A phenylalanine on one of the target's helices offers a flat, nonpolar ring to the binder, at a site otherwise made largely of loops. The target is a glycosyltransferase from a Desulfobacterales bacterium, and the binder is a nanobody, numbered sequentially along its chain. All structures and binding outcomes here are computed, not measured.

Target sequence: MNKVSIILPTIRRIKAERCIEAALKYKGSVDVEIVQGFDTNRIGAPKMIKRLVDKSSHDLVMFLGDDTIPREGYMDGALKAMATLPDGWGLVGLNDQLNDGELLATHWLADKRLLPLLDGEFFHTGYWHCFCDRELTIRCKELSRYVYAPNAIINHDHPMKTGHPLTGDYGRVYSKKWFDHDSNLLADRSRNEWA

Starting nanobody: QVQLVESGGGSVQAGGSLRLSCAASGSTVSKYNFGWFRQAPGKEREGVAALLTRRGTAYYADSVKGRFTVSLDNAKNTVYLQMNSLKPEDTALYYCAARDLLAPVSSPFDYFQYWGQGTQVTVSA

In silico complex, binder last:
């Protein structure tokens, strides 16, 4: 009797279609709602995720990036991991086979009961791009409500296609300026107990 | 505030081998993921190898797969790129780069914050 809302902020429409197809194919017996939103104004993942969570119907929310391809067993693996947490709820880090899910929930399954404990947001909307997931992970670990699910695999679609671009949107998003902003924000919020 | 210094570049005939070293100082290699990039004259800089240090996973560009191997020596605080079966097309300035292992990415070759100055590799026909 599990119901999960999949939050899918979208810029890359064709990749998102592949993500949804795989997510529904491998969901098993879980009742899944896809909550997709197109980020045409480029407001970024933290703000988009907040909007989509607010629109979602179920207590369990899964964040997937539009470039991910869930694999067979991803939903069952995430739900089994959730069940190991105190009273059966918290944050589960998914395995994207790139980022270290023991330390960083880049994609996740969460229970909305976390929201009052996180000031109403999973990803703090002050972040421009990076480190919002690090803050979320640290805060849920401090609450003893974080677990990594290595069997919940959601691979990135075509992660090796291009080199490191120095210009354009990739250059802007991954620039030193953007990295330093979010790194400093994380440090400041940590010193202030997430206030 | 890790600093990276590459060494081991040089000239070699096609079919030869070189091993590049990237000595890290000011911080430990265990706090970062690493990449090797190269830039030939008139071309964009491209990733050739990446190492996800805690996961222990290495990634390679198609053009070097099977010929190049990235590795790490924690005791020497050094990252290596073993380059075998070298081709004239491998001629480039090679850079070592590091990214905080907690900075999220969608590709093993995404954004690197810290860069070395590069070491020249020249492969003659």
């Amino acid at each position: 009797m599990n119901k999960v809302s999949i939050i899918l902020p979208t810029i890359r429409r064709i990749k998102a279609e592949r993500c949804i197809e795989a997510a529904l194919k491998y969901k098993g017996s879980v009742d899944v709602e896809i909550v997709q939103g197109f980020d045409t104004n480029r407001i970024g993942a933290p703000k988009m995720i907040k909007r989509l969570v607010d629109k979602s119907s179920h207590d369990l929310v899964m964040f997937l990036g539009d470039d991910t391809i869930p694999r067979e067993g991803y939903m069952d693996g995430a739900l089994k991991a959730m069940a190991t947490l105190p009273d059966g709820w918290g944050l589960v880090g998914l395995n994207d086979q790139l980022n270290d899910g023991e330390l960083l929930a880049t994609h996740w399954l969460a229970d909305k009961r976390l929201l009052p404990l996180l000031d109403g947001e999973f990803f703090h909307t002050g972040y421009w791009h990076c480190f919002c997931d690090r803050e979320l992970t640290i805060r849920c670990k401090e609450l003893s409500r974080y677990v990594y699910a290595p069997n919940a695999i959601i691979n990135h679609d075509h992660p090796m296609k291009t080199g490191h671009p120095l210009t354009g949107d990739y250059g802007r998003v991954y620039s030193k300026k953007w990295f330093d902003h979010d790194s400093n924000l994380l440090a400041d919020r940590s010193r202030n107990e997430w206030a | 505030q890790v600093q990276l210094v590459e060494s081991g570049g040089g000239s070699v005939q096609a079919g030869g081998s070189l091993r590049l070293s990237c000595a890290a100082s000011g911080s430990t290699v265990s706090k970062y993921n690493f990449g090797w990039f190269r830039q030939a004259p008139g071309k964009e800089r491209e990733g050739v190898a990446a190492l996800l240090t805690r996961r222990g996973t290495a990634y390679y560009a198609d053009s070097v797969k099977g010929r190049f191997t990235v590795s790490l020596d924690n005791a020497k605080n050094t990252v290596y790129l073993q380059m075998n079966s070298l081709k004239p097309e491998d001629t480039a300035l090679y850079y070592c780069a590091a990214r905080d292992l907690l900075a999220p990415v969608s590709s093993p070759f995404d954004y690197f914050q810290y860069w070395g100055q590069g070491t020249q590799v020249t492969v003659s026909a």

That ring is the target's Phe179. In the starting design, the binder's CDR3 lies against it and extends to target Pro159 and Met160, while CDR2 covers the target loop around Leu98 and Asp100. Each trial mutates the current lead, the best design so far, and is compared with it.

Trial 1 is Q113L, in CDR3, and its predicted effect on binding is positive. Binder Gln113 touches only target Phe179, whereas leucine also reaches target Lys176. A nonpolar side chain plausibly suits both the ring and the hydrocarbon stretch of the lysine. This variant becomes the current lead.

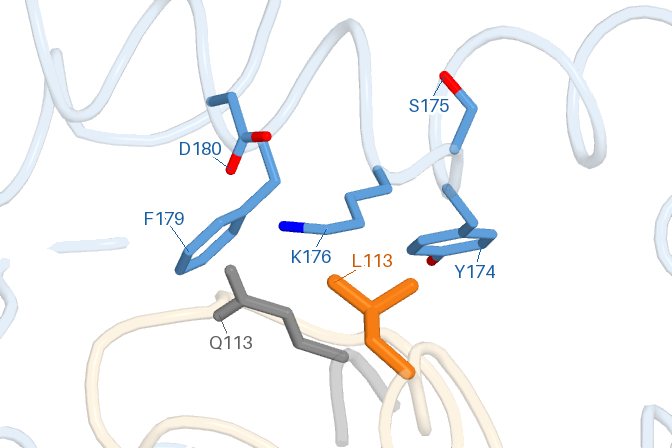
Q113L beside target Lys176 and Phe179, with the old side chain gray, the new one orange and target residues blue. Each close-up shows one of several predicted models, with close polar atoms joined by dashes; the text goes by what most predictions agree on, which may be fewer bonds.

Trial 2 makes F109Y/Y111R in CDR3, and the modelled complex is likely far looser than the current lead's. In the lead, binder Phe109 rests on target Met160, and binder Tyr111 lies against target Tyr174 and Phe179 while hydrogen bonding to the Val173 backbone. The variant cannot be placed reliably. Adding polarity at two aromatic contacts may be the cause, but their shares are unknown.

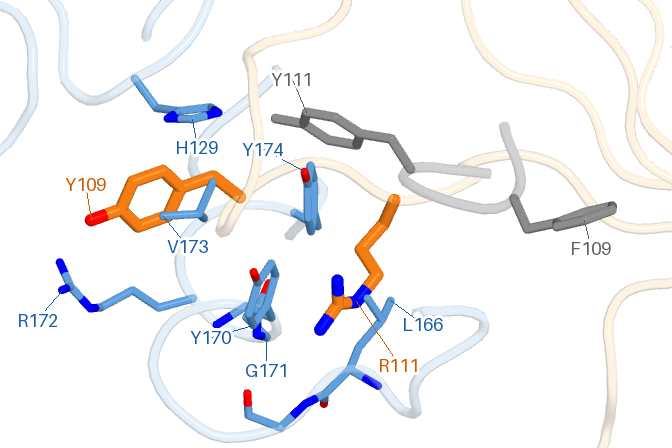
F109Y/Y111R laid onto the earlier design's pose, near target His129, Val173 and Tyr174.

In trial 3, R54K/L113V is predicted to make the binder stick much less tightly. In CDR2, lysine keeps the salt bridge from binder Arg54 to target Asp100 but loses its packing against that residue and target Leu103. The shorter valine at 113 still meets target Lys176 but no longer reaches Phe179. Either loss of contact surface could contribute.

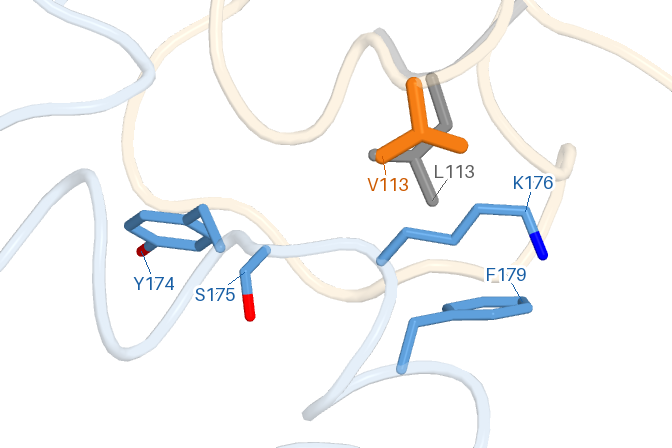
L113V near target Lys176 and Phe179.

Trial 4, R55Y/L102F/L113P, probably gives a much worse binder, according to the prediction. In the lead, binder Arg55 hydrogen bonds to target Asn95 and the Asn99 backbone, and binder Leu102 nestles among target Leu103, Leu104, Phe131 and Arg134. No dependable pose emerges for the variant. Phenylalanine may crowd that cluster, and proline at 113 may distort the loop beside target Phe179.

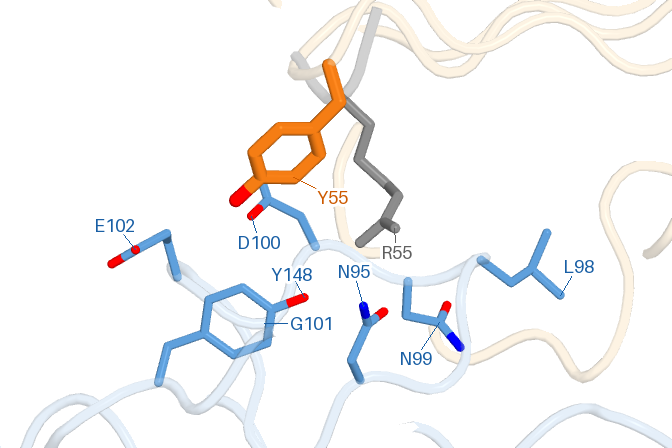
R55Y laid onto the earlier design's pose, near target Asn95, Leu98 and Asn99.

Trial 5 is S107N, in CDR3, and binding is expected to be neither stronger nor weaker. Binder Ser107 hydrogen bonds to target Thr162 and the Pro159 backbone, whereas asparagine only grazes this loop. Binder Gly47 and Phe109 pick up contacts with target Thr162, which may compensate. The lead is unchanged.

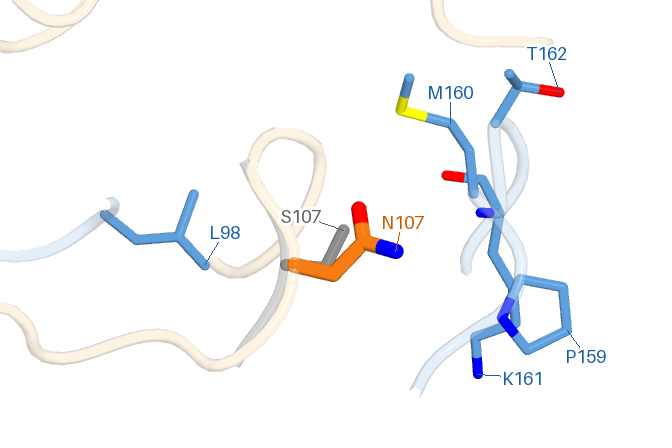
S107N beside target Pro159, Met160 and Thr162.

For trial 6, R55L/F112M, the computed verdict is an improved binder. Leucine in CDR2 gives up the arginine's hydrogen bonds and instead lies against target Leu98 and Asp100. Binder residue 112 has no lasting target contact before or after, while binder Tyr111 gains one with target Cys130. Nonpolar contact with Leu98 is a plausible reason, though an indirect effect of the methionine cannot be excluded. Both mutations join the current lead.

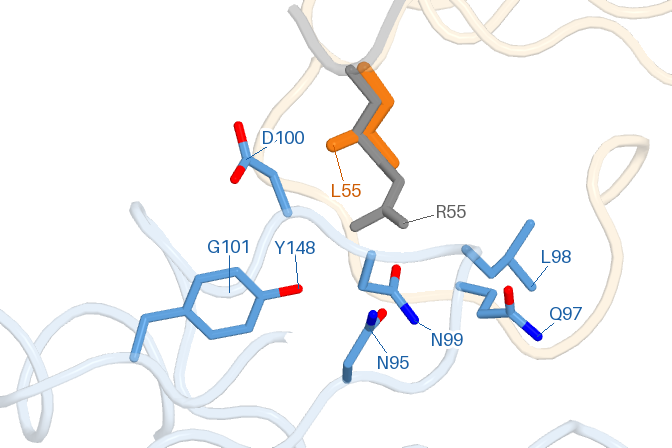
R55L near target Asn95, Leu98 and Asp100.

Trial 7 combines L55R/Y111R, and the predicted effect on binding is negative. Binder Arg55 recovers its hydrogen bonds but leaves target Leu98. Arginine at 111 forms a salt bridge with target Asp169 and still touches Tyr174, but loses the tyrosine's contacts with Cys130, Phe179 and the Val173 backbone. Together, the new polar contacts apparently fail to repay the lost packing.

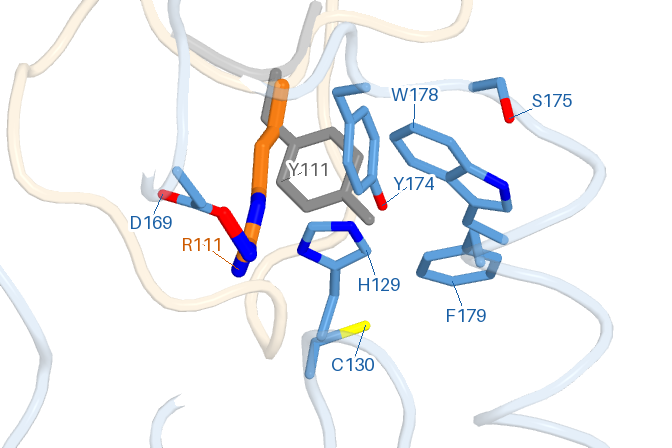
Y111R among target Cys130, Asp169, Tyr174 and Phe179.

With V105S/S106W/Y114E in trial 8, the computed complex is likely much looser than the current lead's. In the lead, the backbone of binder Val105 hydrogen bonds to target Asn99, binder Ser106 bonds to target Asp67, and binder Tyr114 brushes target Lys176. The variant's position is uncertain. Tryptophan may not fit the serine's small polar niche, but the other two CDR3 mutations could also matter.

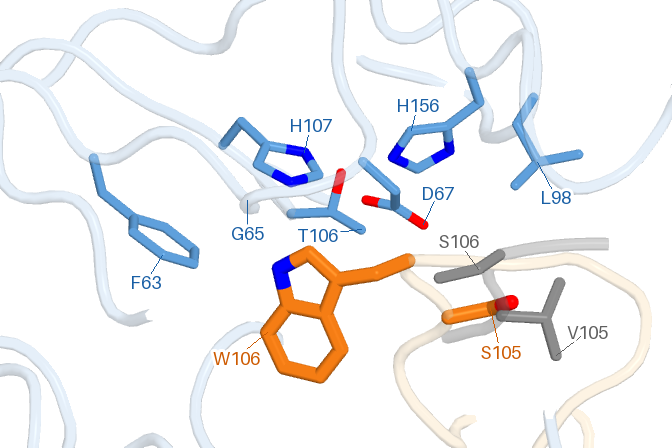
V105S/S106W near target Asp67, Leu98 and His156.

In trial 9, A103V/P104A/Y114W is predicted to make the binder stick more tightly. Binder Ala103 makes only glancing contacts, whereas valine fits against target Cys130, Phe131 and Phe179. Residue 104 shifts from target Cys130 to Thr106, and tryptophan at 114 rests on target Lys176 and Phe179. Fuller coverage of this nonpolar patch may outweigh the lost hydrogen bond from binder Asp110 to target Tyr174. All three mutations pass into the current lead.

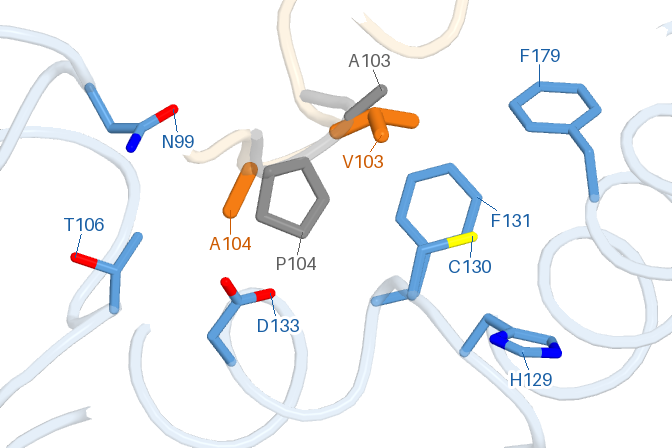
A103V/P104A near target Thr106, Cys130, Phe131 and Phe179.

Trial 10, L102F/S107A/F109H, is modelled as a probably much worse binder, and it has no reliable pose. Phenylalanine again replaces the leucine in the cluster around target Leu103 and Phe131. Alanine lacks the hydroxyl that binder Ser107 offers the target's Pro159 backbone, and histidine is a more polar partner for target Met160. Both variants carrying L102F fare badly, but neither isolates it.

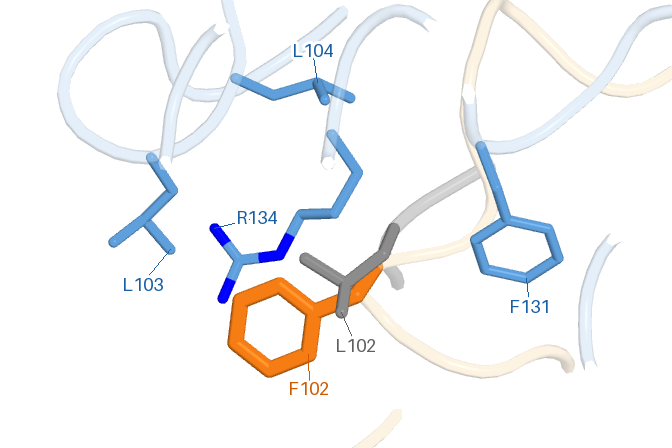
L102F near target Leu103, Leu104, Phe131 and Arg134.

Trial 11, L113Q/W114Y, restores two starting residues and is expected to leave binding strength about the same. Binder Gln113 touches target Tyr174 and Phe179 but loses the leucine's contacts with Ser175 and Lys176, and binder Tyr114 makes no consistent contact. New contacts from binder Tyr111 to target Arg172 and Val173 may compensate. The advantage of leucine in trial 1 therefore seems to depend on its surroundings. The lead keeps Leu113 and Trp114.

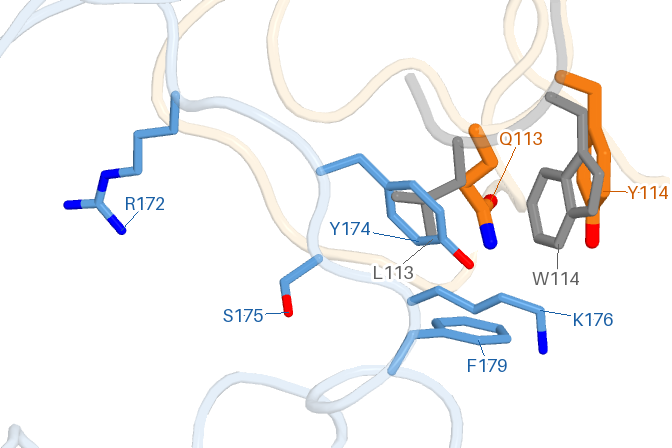
L113Q/W114Y beside target Tyr174, Lys176 and Phe179.

For trial 12, F109M/L113I, the predicted verdict is an equivalent binder. Methionine meets target Met160 as the phenylalanine does, and isoleucine keeps the leucine's contacts with target Ser175, Lys176 and Phe179. Both positions appear to accept another sizeable nonpolar side chain. The lead stays as it is.

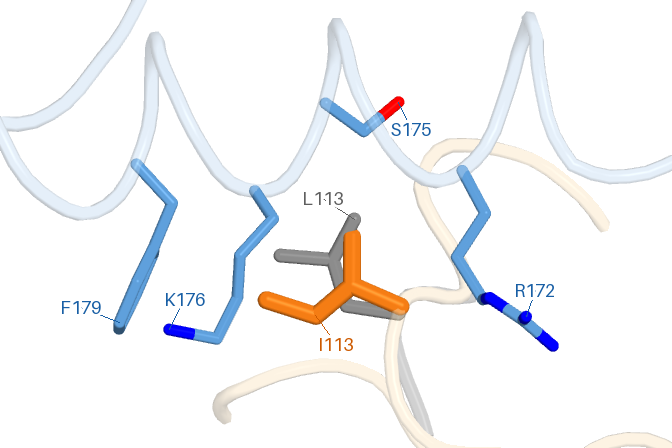
L113I beside target Ser175, Lys176 and Phe179.

Trial 13 is A104S, and its computed effect on binding is neutral. Serine keeps the alanine's contact with target Thr106, touches Asn99 and hydrogen bonds to Asp133. That bond may only repay the cost of taking both polar groups out of water, and the mutation is not kept.

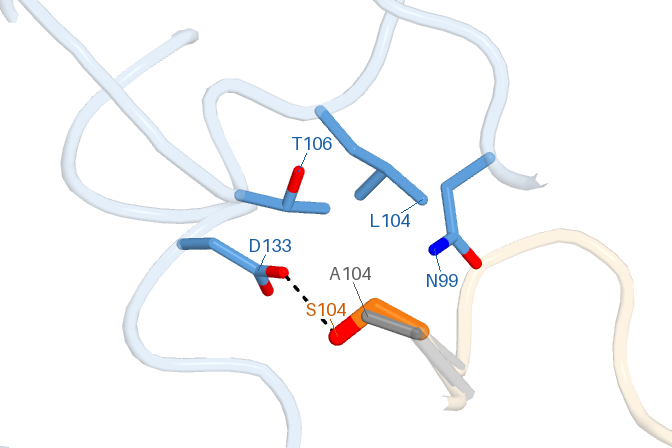
A104S near target Asn99, Thr106 and Asp133.

With D110E in trial 14, the modelled complex is likely no different in strength from the current lead's. Binder Asp110 just skims target His164, and glutamate finds no steady partner. This CDR3 side chain seems to contribute little in the lead, which retains aspartate.

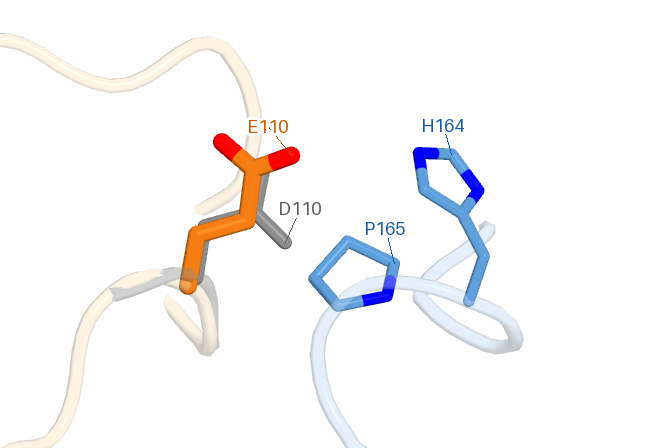
D110E near target His164 and Pro165.

In trial 15, A104G is predicted to leave the binder sticking about as before. Without the methyl group, the contact with target Thr106 becomes faint, and binder Leu102 loses touch with target Phe131. Since glycine, alanine and serine perform alike, the methyl contact appears dispensable. The lead is unchanged.

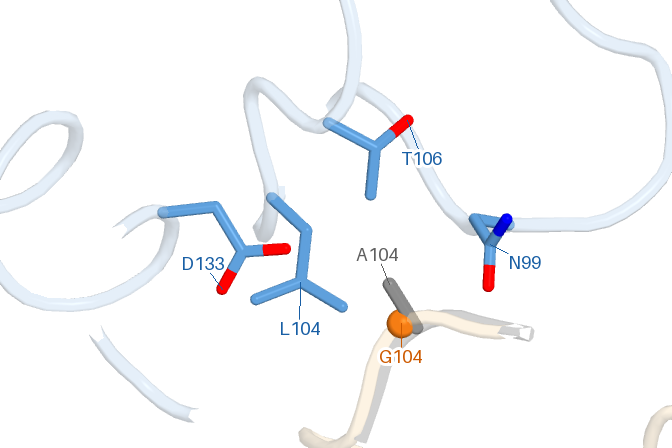
A104G near target Asn99, Thr106 and Asp133.

Trial 16, D100S in the binder's CDR3, is probably a neutral change by the prediction. Aspartate and serine both sit against target Phe179, so this contact does not seem to need a negative charge. The mutation is not carried forward.

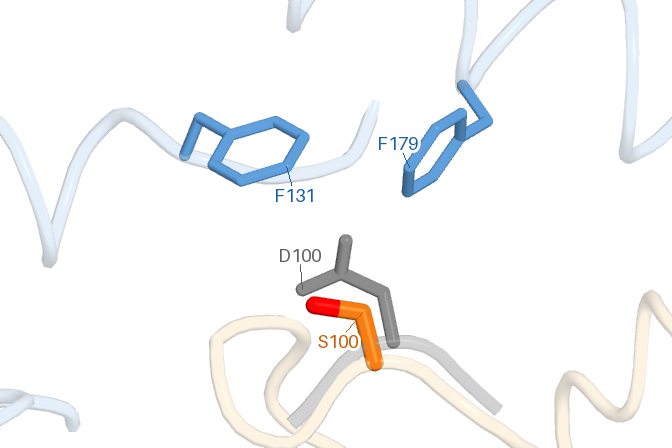
Binder D100S beside target Phe131 and Phe179.

Trial 17 makes L101V/A104S/W114Y, and binding is expected to be neither stronger nor weaker. Binder residue 101 only brushes target Leu104 as either leucine or valine, and binder Ser104 again bonds to target Asp133. Tyrosine at 114 loses the tryptophan's contact with target Lys176 and merely grazes Phe179. As in trial 11, the tryptophan appears replaceable, and the lead stands.

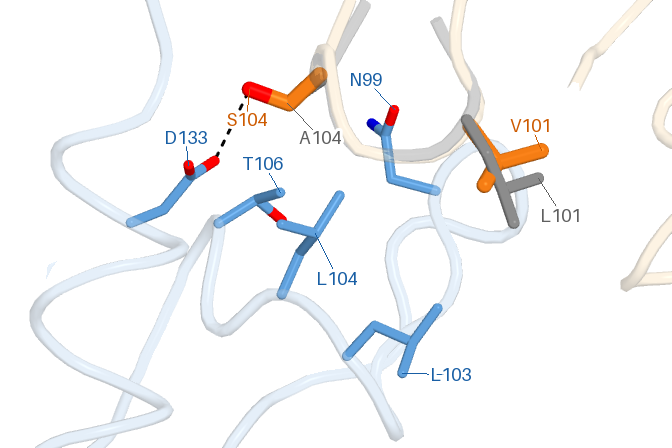
L101V/A104S near target Leu103, Leu104 and Asp133.

The best design overall comes from trial 9 and carries R55L/A103V/P104A/F112M/Q113L/Y114W. It is predicted to bind far better than the starting nanobody, with a confidently modelled interface.

Final nanobody: QVQLVESGGGSVQAGGSLRLSCAASGSTVSKYNFGWFRQAPGKEREGVAALLTRLGTAYYADSVKGRFTVSLDNAKNTVYLQMNSLKPEDTALYYCAARDLLVAVSSPFDYMLWWGQGTQVTVSA

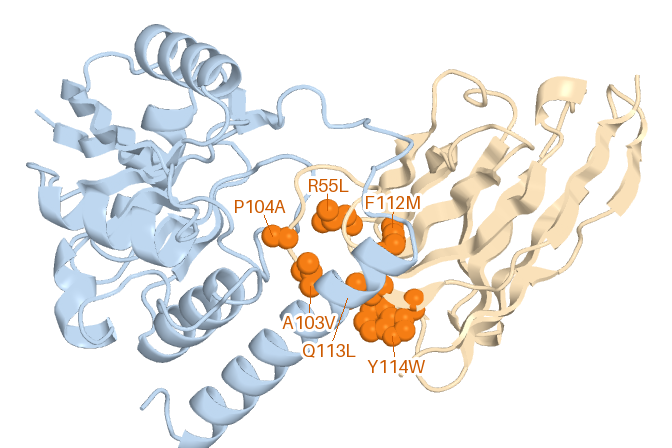
The whole final complex, with the target pale blue, the binder pale orange and side chains that differ from the start as orange spheres.

Against this target, the predictions favor nonpolar coverage of Phe179 and the nearby Cys130, Phe131 and Lys176. The binder supplies it with valine at 103, tyrosine at 111, leucine or isoleucine at 113 and, less critically, tryptophan at 114. Binder Leu102 fills the cluster around target Leu103, and a large nonpolar residue at 109 meets target Met160. Near target Leu98, the favored design has leucine at 55, alongside Leu52 and Tyr59. Its polar anchors include binder Arg54 to target Asp100, binder Ser106 to target Asp67, and the binder's Val105 backbone to target Asn99. Binder positions 100, 104, 107 and 110 tolerate the modest substitutions tried singly.

The predictions disfavor variants with arginine at 111, extra bulk at 102 or 106, valine or proline at 113, lysine at 54, or a more polar ring at 109. Each of these appears only alongside other mutations, so each is a suspect rather than an established cause. An added hydrogen bond or salt bridge does not in itself ensure better predicted binding here.